Antibody Fv design against a Steroidobacter YciI family protein

The target is a YciI family protein from Steroidobacter, or possibly one domain of it.

Target sequence: MHMHKIGRRVLFRLSFAGAAAFLMRPFAAHSAEQAPPKASLYLAMYRPGPAWIEGQPTASQPLREHGRYILQLHLQGKLRLAGGFPEDGGAAVFEAESDAIAQSIIAADPAVTTGLMECTLRRWNVQDWDAIARRVK

Starting Fv: VH: QVQLVQSGAEVKKPGASVKVSCKASGYTFTKYLMHWVRQAPGQGLEWMGYIYPKVGITEYNQKFKDRVTMTRDTSTSTVYMELSSLRSEDTAVYYCARLLDLESGFDYWGQGTLVTVSS VL: DVVMTQSPLSLPVTLGQPASISCRSSQSLEDLDGDAYLHWFQQRPGQSPRRLIYKVSKRASGVPDRFSGSGSGTDFTLKISRVEAEDVGVYYCSQLTQEPYTFGGGTKVEIK

The predicted pose of the binder on its target:
Amino acid sequence: MHMHKIGRRVLFRLSFAGAAAFLMRPFAAHSAEQAPPKASLYLAMYRPGPAWIEGQPTASQPLREHGRYILQLHLQGKLRLAGGFPEDGGAAVFEAESDAIAQSIIAADPAVTTGLMECTLRRWNVQDWDAIARRVK
Amino acid sequence: QVQLVQSGAEVKKPGASVKVSCKASGYTFTKYLMHWVRQAPGQGLEWMGYIYPKVGITEYNQKFKDRVTMTRDTSTSTVYMELSSLRSEDTAVYYCARLLDLESGFDYWGQGTLVTVSS
Amino acid sequence: DVVMTQSPLSLPVTLGQPASISCRSSQSLEDLDGDAYLHWFQQRPGQSPRRLIYKVSKRASGVPDRFSGSGSGTDFTLKISRVEAEDVGVYYCSQLTQEPYTFGGGTKVEIK
Repeated sequence: MHMHKIGRRVLFRLSFAGAAAFLMRPFAAHSAEQAPPKASLYLAMYRPGPAWIEGQPTASQPLREHGRYILQLHLQGKLRLAGGFPEDGGAAVFEAESDAIAQSIIAADPAVTTGLMECTLRRWNVQDWDAIARRVK
Repeated sequence: QVQLVQSGAEVKKPGASVKVSCKASGYTFTKYLMHWVRQAPGQGLEWMGYIYPKVGITEYNQKFKDRVTMTRDTSTSTVYMELSSLRSEDTAVYYCARLLDLESGFDYWGQGTLVTVSS
Repeated sequence: DVVMTQSPLSLPVTLGQPASISCRSSQSLEDLDGDAYLHWFQQRPGQSPRRLIYKVSKRASGVPDRFSGSGSGTDFTLKISRVEAEDVGVYYCSQLTQEPYTFGGGTKVEIK
């Protein structure tokens, strides 16, 4: 799923997990055909932390090491989306094998270790809305 | 009222290191980035990088990343820039400059520190 | 890297006459909101740089109103409406839109 136009430096896609896709899956009847992925998707929501330079926008914050860290997640194939919000903060969607691994990934983020930003982390079920649309009239 | 006072001129030989200090006063030292900019004799200005004094985060111009180290001491409101493996082309006046923010730019500059690298 | 090109490199001016300095960037300096982080500095002989104009057109505190800045995108201009003896020095533009931050090569203003 691609591409918001509009000139953001990082493409930013969020899908709301649809109850329709969850409700349409037959319980247990298809378990043998579905290769169980070991990884889950996580939504990381970032906001200004105690070390944030007050009164300054995200572009003025010393976040280059954070940017490199997020790039490493991308190069490892773990990052799905990431980007900044217009005023401050941002979000990332990434995969991890467990809640503990996902928490370790966030705890090691330079934005978090330096206190520039704080992050809340939630596991979520991302649905394929193109597939849902093809199945529902 | 804002002042940035730098250490005195230095003469160094090629291969040596130099550490320049910049003492800030008249504002909350930890609230602004401190940048370093150099100017070779008769030349323009060249950005070297910055330090965020509150937490010690640094970012360096790629040109200098293997030779520059910036540090700070919050108890004395002082930043330091150390340049190693000096060459004759490193002869320059080195300035510290406070960044107010990106849209307001560098609002205060130190007086400059001449570093001369010669055999 | 964003290249900043100033012209002229040397600008001899008669006292009381206007001066105009051009600064051109290799790519747009505007952010998504249309703000350009383009600044002008003055360096008098033997002194450190002094902020003159910030964000294209805003005068820094204590800068006389004979100095003005204008421009957008990749083309920017500093004007001195009536050059005075104290205006002798080198003028630099700088961009803070993209790291590494870069400066123009300077324009030396002299009284002829």

The site combines loop residues of the target, including Pro50, Ala51, Ile53, Gln56, Pro62 and Leu116, with the helical residues Ala59, Ser60, Arg64, Glu65, Arg68 and Thr114. Numbering runs sequentially along each chain and follows no antibody scheme. All structures and binding effects described here are computed, and none is measured. Each step applies one or more swaps to the working design, the best so far, and is compared with it.

Step 1. For heavy-chain Y52F + E59D with light-chain L32Y, the model expects binding to fall sharply. Heavy-chain Tyr52 in CDR-H2 hydrogen-bonds to the backbone of target Ala51 and packs against Ala51, Ile53, Pro62 and Leu116. Heavy-chain Glu59 forms a salt bridge with target Arg68 and lies against Arg64, while light-chain Leu32 has no stable contact. Phenylalanine lacks the hydroxyl and aspartate has less reach, so either could matter, but the variant has no reliable pose to inspect. The starting Fv remains the working design.

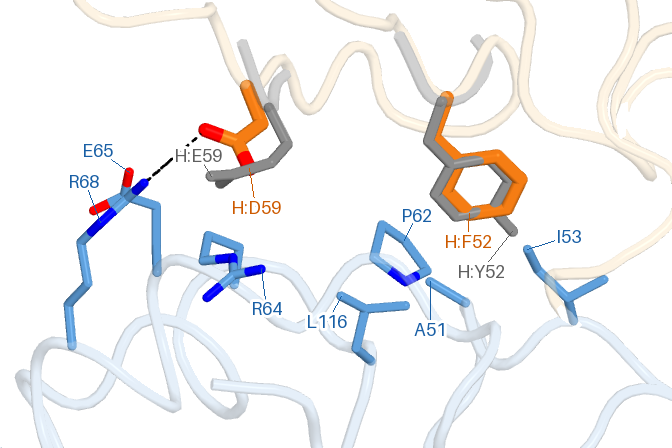
Heavy-chain Y52F + E59D near target Ala51, Pro62, Arg64 and Arg68, with old side chains gray, new ones orange and target residues blue. Here and below, any dashes link polar atoms that lie close in one sampled model; only those that persist from model to model count as bonds in the text.

Step 2. Should heavy-chain Y52F + D101N be adopted, the target is predicted to be held more weakly. Phe52 still covers target Ile53 and Pro62 but loses the hydrogen bond and the packing against Ala51 and Leu116. In CDR-H3, Asn101 keeps the aspartate's contact with target Gln56 and adds a hydrogen bond to it. The missing hydroxyl is the likelier cost, although the swaps are not separated. Neither is kept.

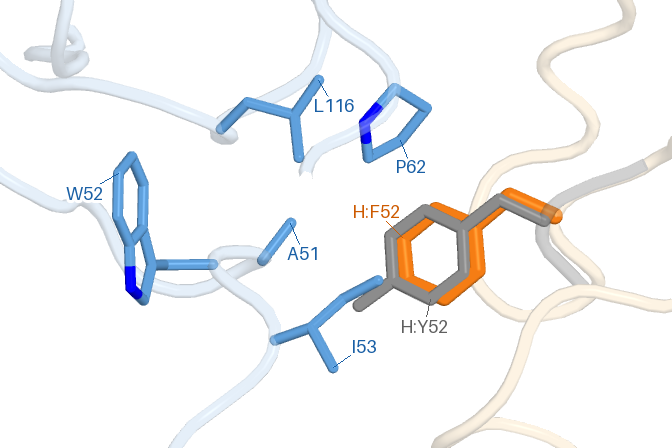
Heavy-chain Y52F with target Ala51, Trp52, Ile53, Pro62 and Leu116.

Step 3. The binder is altered by heavy-chain K31F + I57V + D101R, and its predicted grip loosens greatly. Lys31 in CDR-H1 only grazes target Ile53 and Glu54, whereas Ile57 in CDR-H2 sits against target Pro62, Thr114 and Leu116. Valine may underfill that space, and arginine puts a long, oppositely charged side chain where Asp101 meets target Gln56. With no dependable pose, the cause stays open, and the set is dropped.

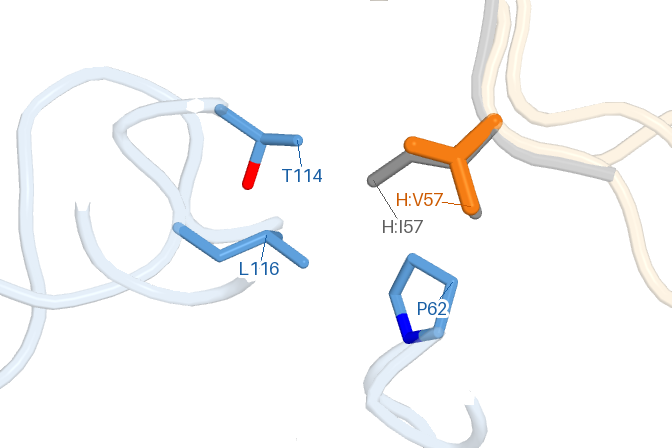
Heavy-chain I57V, laid onto the earlier design's pose, with target Pro62, Thr114 and Leu116.

Step 4. When heavy-chain Y52H is introduced into the working design, modelled binding declines steeply. No convincing pose remains, and this time a single swap is responsible. Histidine is shorter and more polar than tyrosine, so it probably cannot both reach the backbone of target Ala51 and cover the nonpolar Ile53, Pro62 and Leu116. Tyr52 stays.

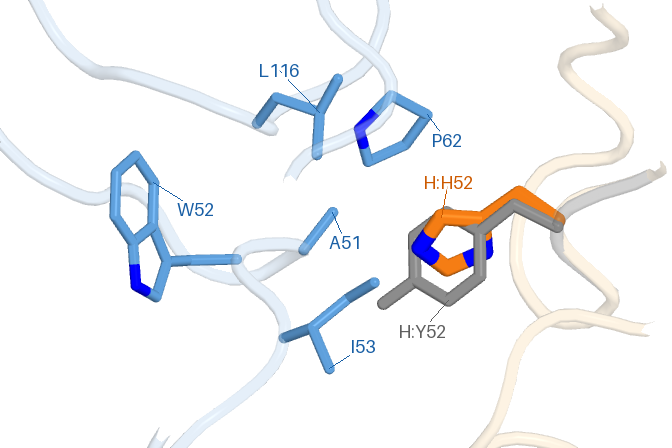
Heavy-chain Y52H, laid onto the earlier design's pose, among target Ala51, Ile53, Pro62 and Leu116.

Step 5. Checked in silico, heavy-chain K54Y with light-chain T97E looks like a downgrade. In CDR-H2, Tyr54 still rests on target Ala51 but lacks the lysine's hydrogen bond to the backbone of target Pro50. In CDR-L3, Glu97 forms a salt bridge with target Arg9, where threonine had no lasting contact. The pose also shifts, so the new charge pair may come at the expense of fit elsewhere. Both swaps are discarded.

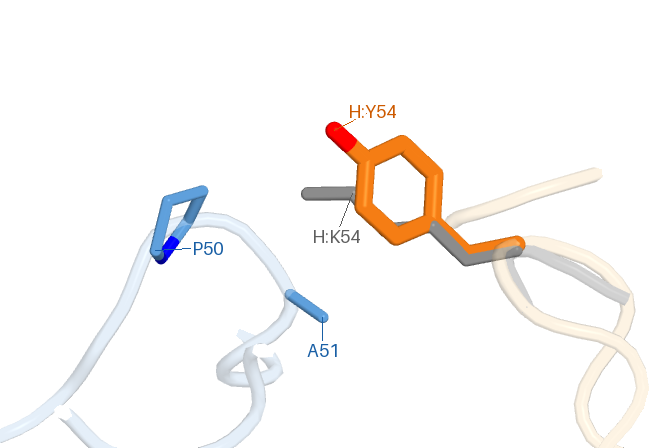
Heavy-chain K54Y beside target Pro50 and Ala51, with the old binder laid onto the new pose.

Step 6. In the model, heavy-chain K31N renders the binder about as sticky as before. Asn31 still brushes target Ile53 but no longer touches Glu54, and heavy-chain Lys54 loses its hydrogen bond to target Pro50. Neither contact seems to be worth much, which suggests that losing this bond does not by itself explain step 5. The working design is unchanged.

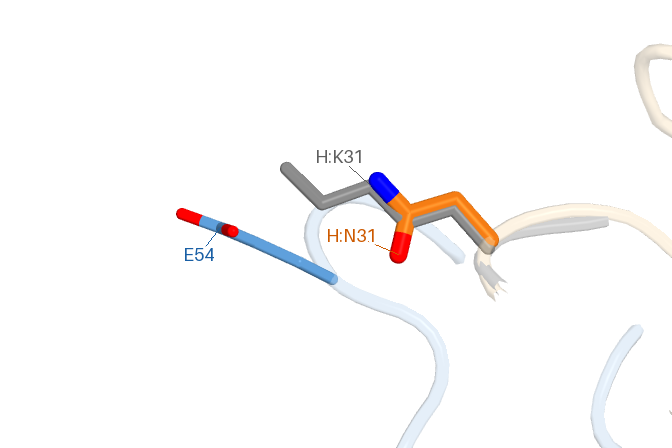
Heavy-chain K31N next to target Glu54.

Step 7. For heavy-chain Y52A with light-chain L32Q, the model expects a large drop in binding. Alanine removes both the ring that covers target Ile53, Pro62 and Leu116 and the hydroxyl suited to bonding with Ala51. No trustworthy pose is found. Light-chain Leu32 in CDR-L1 has no regular partner to lose, so suspicion falls mainly on the tyrosine swap. The pair is rejected.

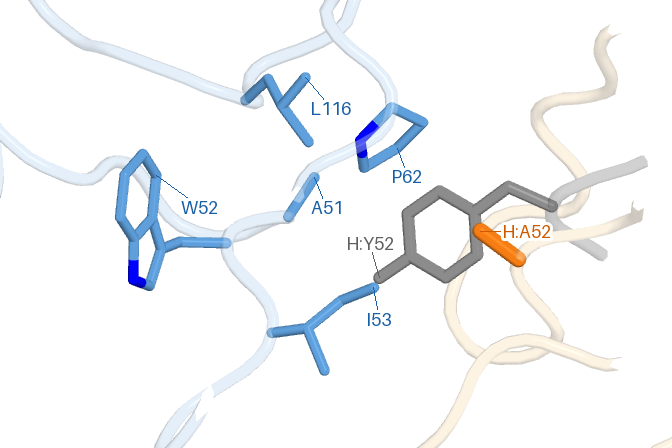
Heavy-chain Y52A with target Ala51, Trp52, Ile53, Pro62 and Leu116.

Step 8. Should heavy-chain L33F + Y50L + Y52W be adopted, the computed hold on the target becomes far weaker. All three original side chains lie against target Pro62, and Leu33 and Tyr52 also share Ile53. The swaps enlarge two of them and take the ring from the third, which plausibly spoils a close fit around the proline. The variant cannot be placed with confidence, and none of its swaps is kept.

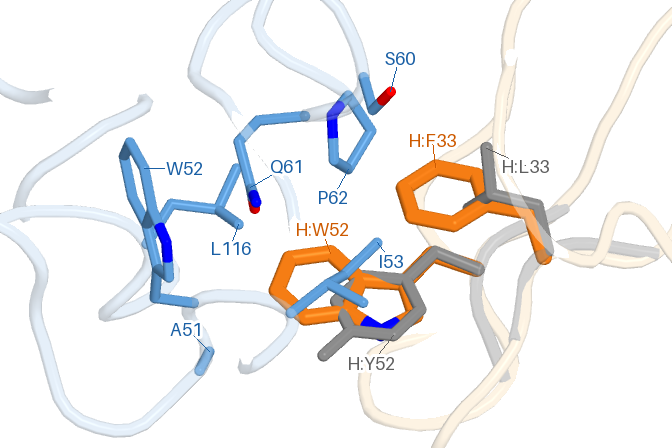
Heavy-chain L33F + Y52W, laid onto the earlier design's pose, near target Ala51, Ile53, Ser60 and Pro62.

Step 9. The binder is altered by heavy-chain L33I + I57K with light-chain L32N, and its modelled grip is much looser. Isoleucine moves the branch point of a side chain that fits against target Ile53 and Pro62. Lysine brings a charge into the largely nonpolar spot that heavy-chain Ile57 fills between target Pro62, Thr114 and Leu116. Either could be harmful, but there is no credible pose to decide between them or to judge the light-chain swap. The set is dropped.

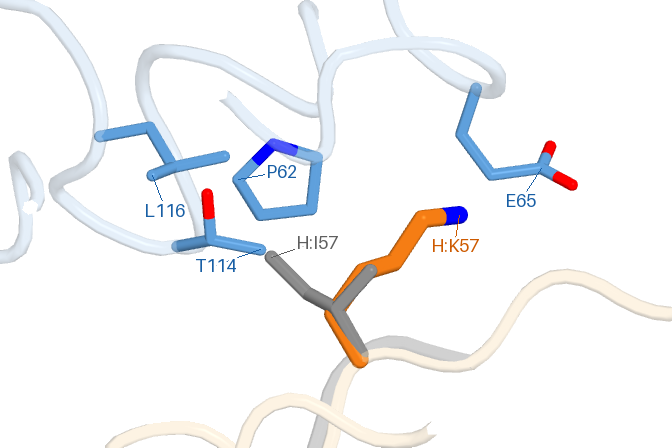
Heavy-chain I57K, laid onto the earlier design's pose, with target Pro62, Glu65, Thr114 and Leu116.

Step 10. When heavy-chain K31R + Y52T + L100E is introduced, predicted binding declines heavily. Arg31 preserves the charge at a marginal position, and Leu100 bonds to target Gln56 through its backbone, which glutamate could in principle also do. Threonine has a hydroxyl but neither the reach nor the flat face of Tyr52, making it the leading suspect. No pose is reliable enough to confirm this, and the working design stands.

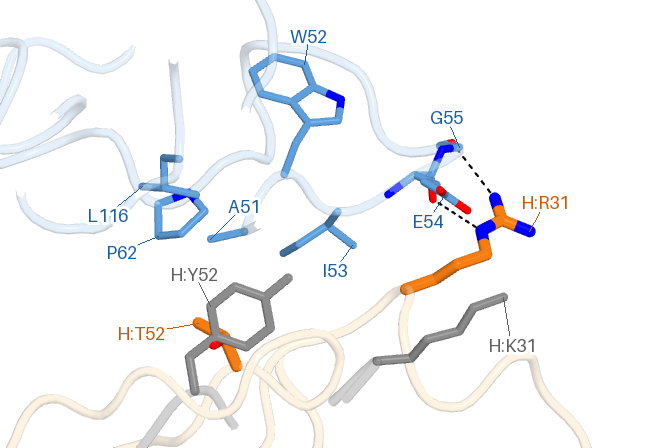
Heavy-chain K31R + Y52T near target Ala51, Ile53, Glu54, Pro62 and Leu116.

Step 11. Checked in silico, heavy-chain D101G + S104E looks like an upgrade. Asp101 packs against target Gln56, whereas Gly101 only skims it. Glu104 just reaches the same glutamine, where serine had no stable contact, and the pose shifts. These light touches do not explain the gain. Glycine may let CDR-H3 settle into a better shape, but neither swap is tested alone. Both enter the working design.

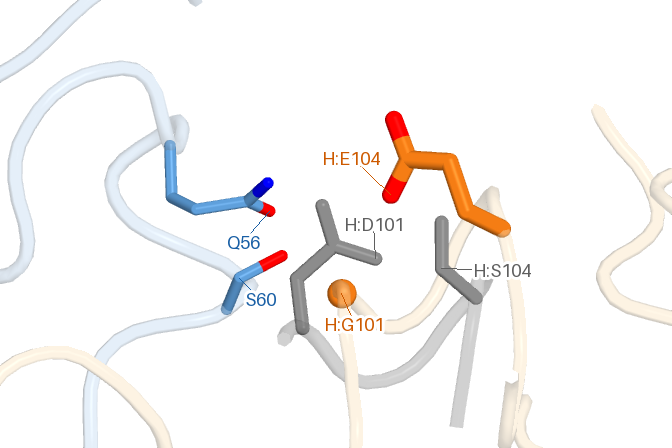
Heavy-chain D101G + S104E with target Gln56 and Ser60.

Step 12. In the model, heavy-chain Y50P + K54T with light-chain D31F renders the binder far less sticky. Proline removes the Tyr50 ring from target Pro62 and may distort the strand leading into CDR-H2. Threonine is shorter than Lys54, which reaches target Pro50 and Ala51, and phenylalanine replaces a light-chain aspartate with no consistent contact. Y50P seems the most disruptive, though no dependable pose emerges. Nothing is carried forward.

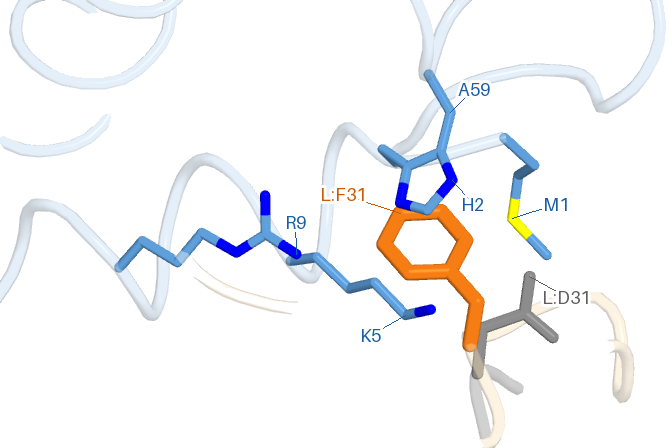
Light-chain D31F, laid onto the earlier design's pose, with target Met1, His2, Lys5, Arg9 and Ala59.

Step 13. For heavy-chain Y50H + Y52H, the model expects binding to fall a long way. Both tyrosines pack against target Pro62, and histidines offer it smaller, more polar rings. The variant has no convincing pose. Y52H alone did as much in step 4, so this says little about position 50. Both tyrosines stay.

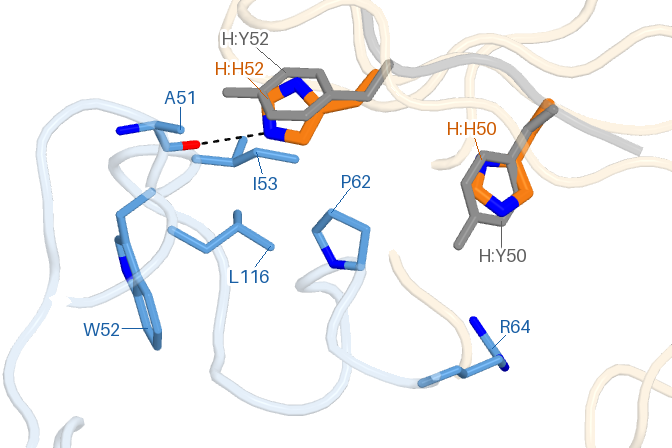
Heavy-chain Y50H + Y52H near target Ala51, Ile53, Pro62, Arg64 and Leu116.

Step 14. Should heavy-chain L100P be adopted, the target is predicted to be held more tightly. Pro100 makes the same backbone hydrogen bond to target Gln56 as leucine, so no new contact accounts for the result. Proline restricts backbone rotation and may hold CDR-H3 in a shape suited to binding. The swap joins the working design.

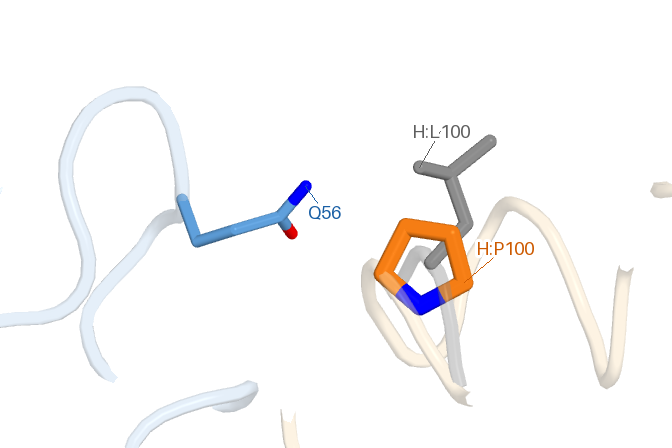
Heavy-chain L100P beside target Gln56, with the old binder laid onto the new pose.

Step 15. The binder is altered by light-chain E99D, and its computed grip stays about the same. Like the glutamate, Asp99 in CDR-L3 lies against target Arg64 and forms a salt bridge with it. The pose shifts, perhaps accommodating the shorter side chain. Either acid appears to serve, and Glu99 is retained.

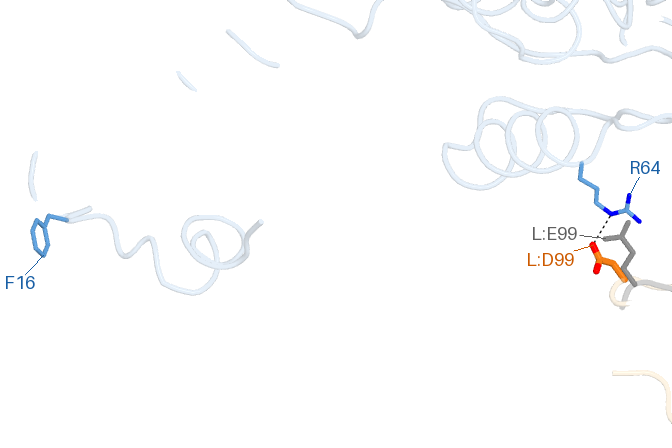
Light-chain E99D with target Phe16 and Arg64.

Step 16. When heavy-chain K31N is introduced with light-chain L32Q + D33E, modelled binding improves. Light-chain Glu33 reaches target Pro86, where the shorter aspartate had no steady partner, while Gln32, like leucine, makes no lasting contact. Heavy-chain Asn31 again grazes target Ile53, and the bond from heavy-chain Lys54 to target Pro50 again disappears. Since K31N was neutral in step 6, the gain probably comes from CDR-L1, perhaps through the new packing. All three swaps are carried forward.

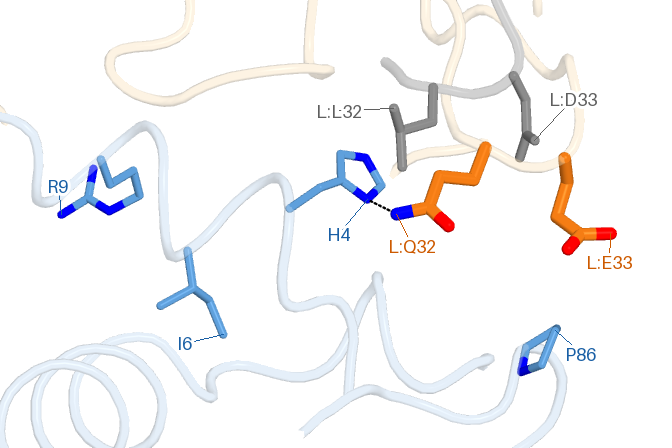
Light-chain L32Q + D33E with target His4, Ile6, Arg9 and Pro86.

Step 17. Checked in silico, light-chain Y101F looks like a wash. Tyr101 in CDR-L3 makes only glancing contact with target Arg64, and phenylalanine loses even that. This hydroxyl appears to contribute little, and the working design keeps its tyrosine.

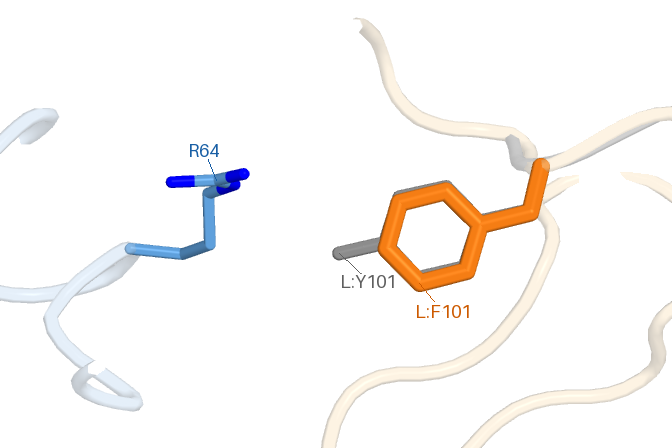
Light-chain Y101F near target Arg64.

The best design is the one reached in step 16. It carries heavy-chain K31N + L100P + D101G + S104E and light-chain L32Q + D33E, has a confidently modelled interface, and is predicted to bind far better than the starting Fv.

Final Fv: VH: QVQLVQSGAEVKKPGASVKVSCKASGYTFTNYLMHWVRQAPGQGLEWMGYIYPKVGITEYNQKFKDRVTMTRDTSTSTVYMELSSLRSEDTAVYYCARLPGLEEGFDYWGQGTLVTVSS VL: DVVMTQSPLSLPVTLGQPASISCRSSQSLEDQEGDAYLHWFQQRPGQSPRRLIYKVSKRASGVPDRFSGSGSGTDFTLKISRVEAEDVGVYYCSQLTQEPYTFGGGTKVEIK

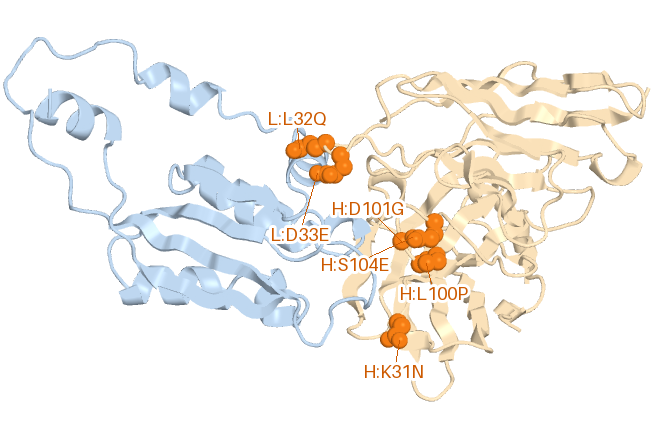
The whole final complex, with the target pale blue, the binder pale orange and side chains that differ from the start as orange spheres.

The predictions favor a close-fitting aromatic and aliphatic cluster around target Pro62 and its neighbors Ile53 and Leu116, supplied by heavy-chain Leu33, Tyr50, Tyr52 and Ile57. The case is strongest for Tyr52, which combines ring packing with a hydrogen bond to the Ala51 backbone. Every variant replacing it fares worse. The other three are changed only in combinations, so their individual needs are less certain.

Acidic side chains suit the target's arginines, with heavy-chain Glu59 facing Arg68 and either glutamate or aspartate at light-chain position 99 facing Arg64. In CDR-H3, the predictions favor Pro100 beside the jointly introduced Gly101 and Glu104. Backbone hydrogen bonds matter to this arrangement, from heavy-chain Pro100 to target Gln56 and from heavy-chain Leu102 to target Ser60, and Leu102 also packs against Ala59 and Ser60. In CDR-L1, the favored pair is Gln32 with Glu33, the latter long enough to reach target Pro86.

Heavy-chain position 31 and light-chain position 101 tolerate the single swaps tried. The predictions argue against resizing the cluster around target Pro62 or making it more polar, and against counting an added hydrogen bond or salt bridge as a gain when existing contacts are lost with it.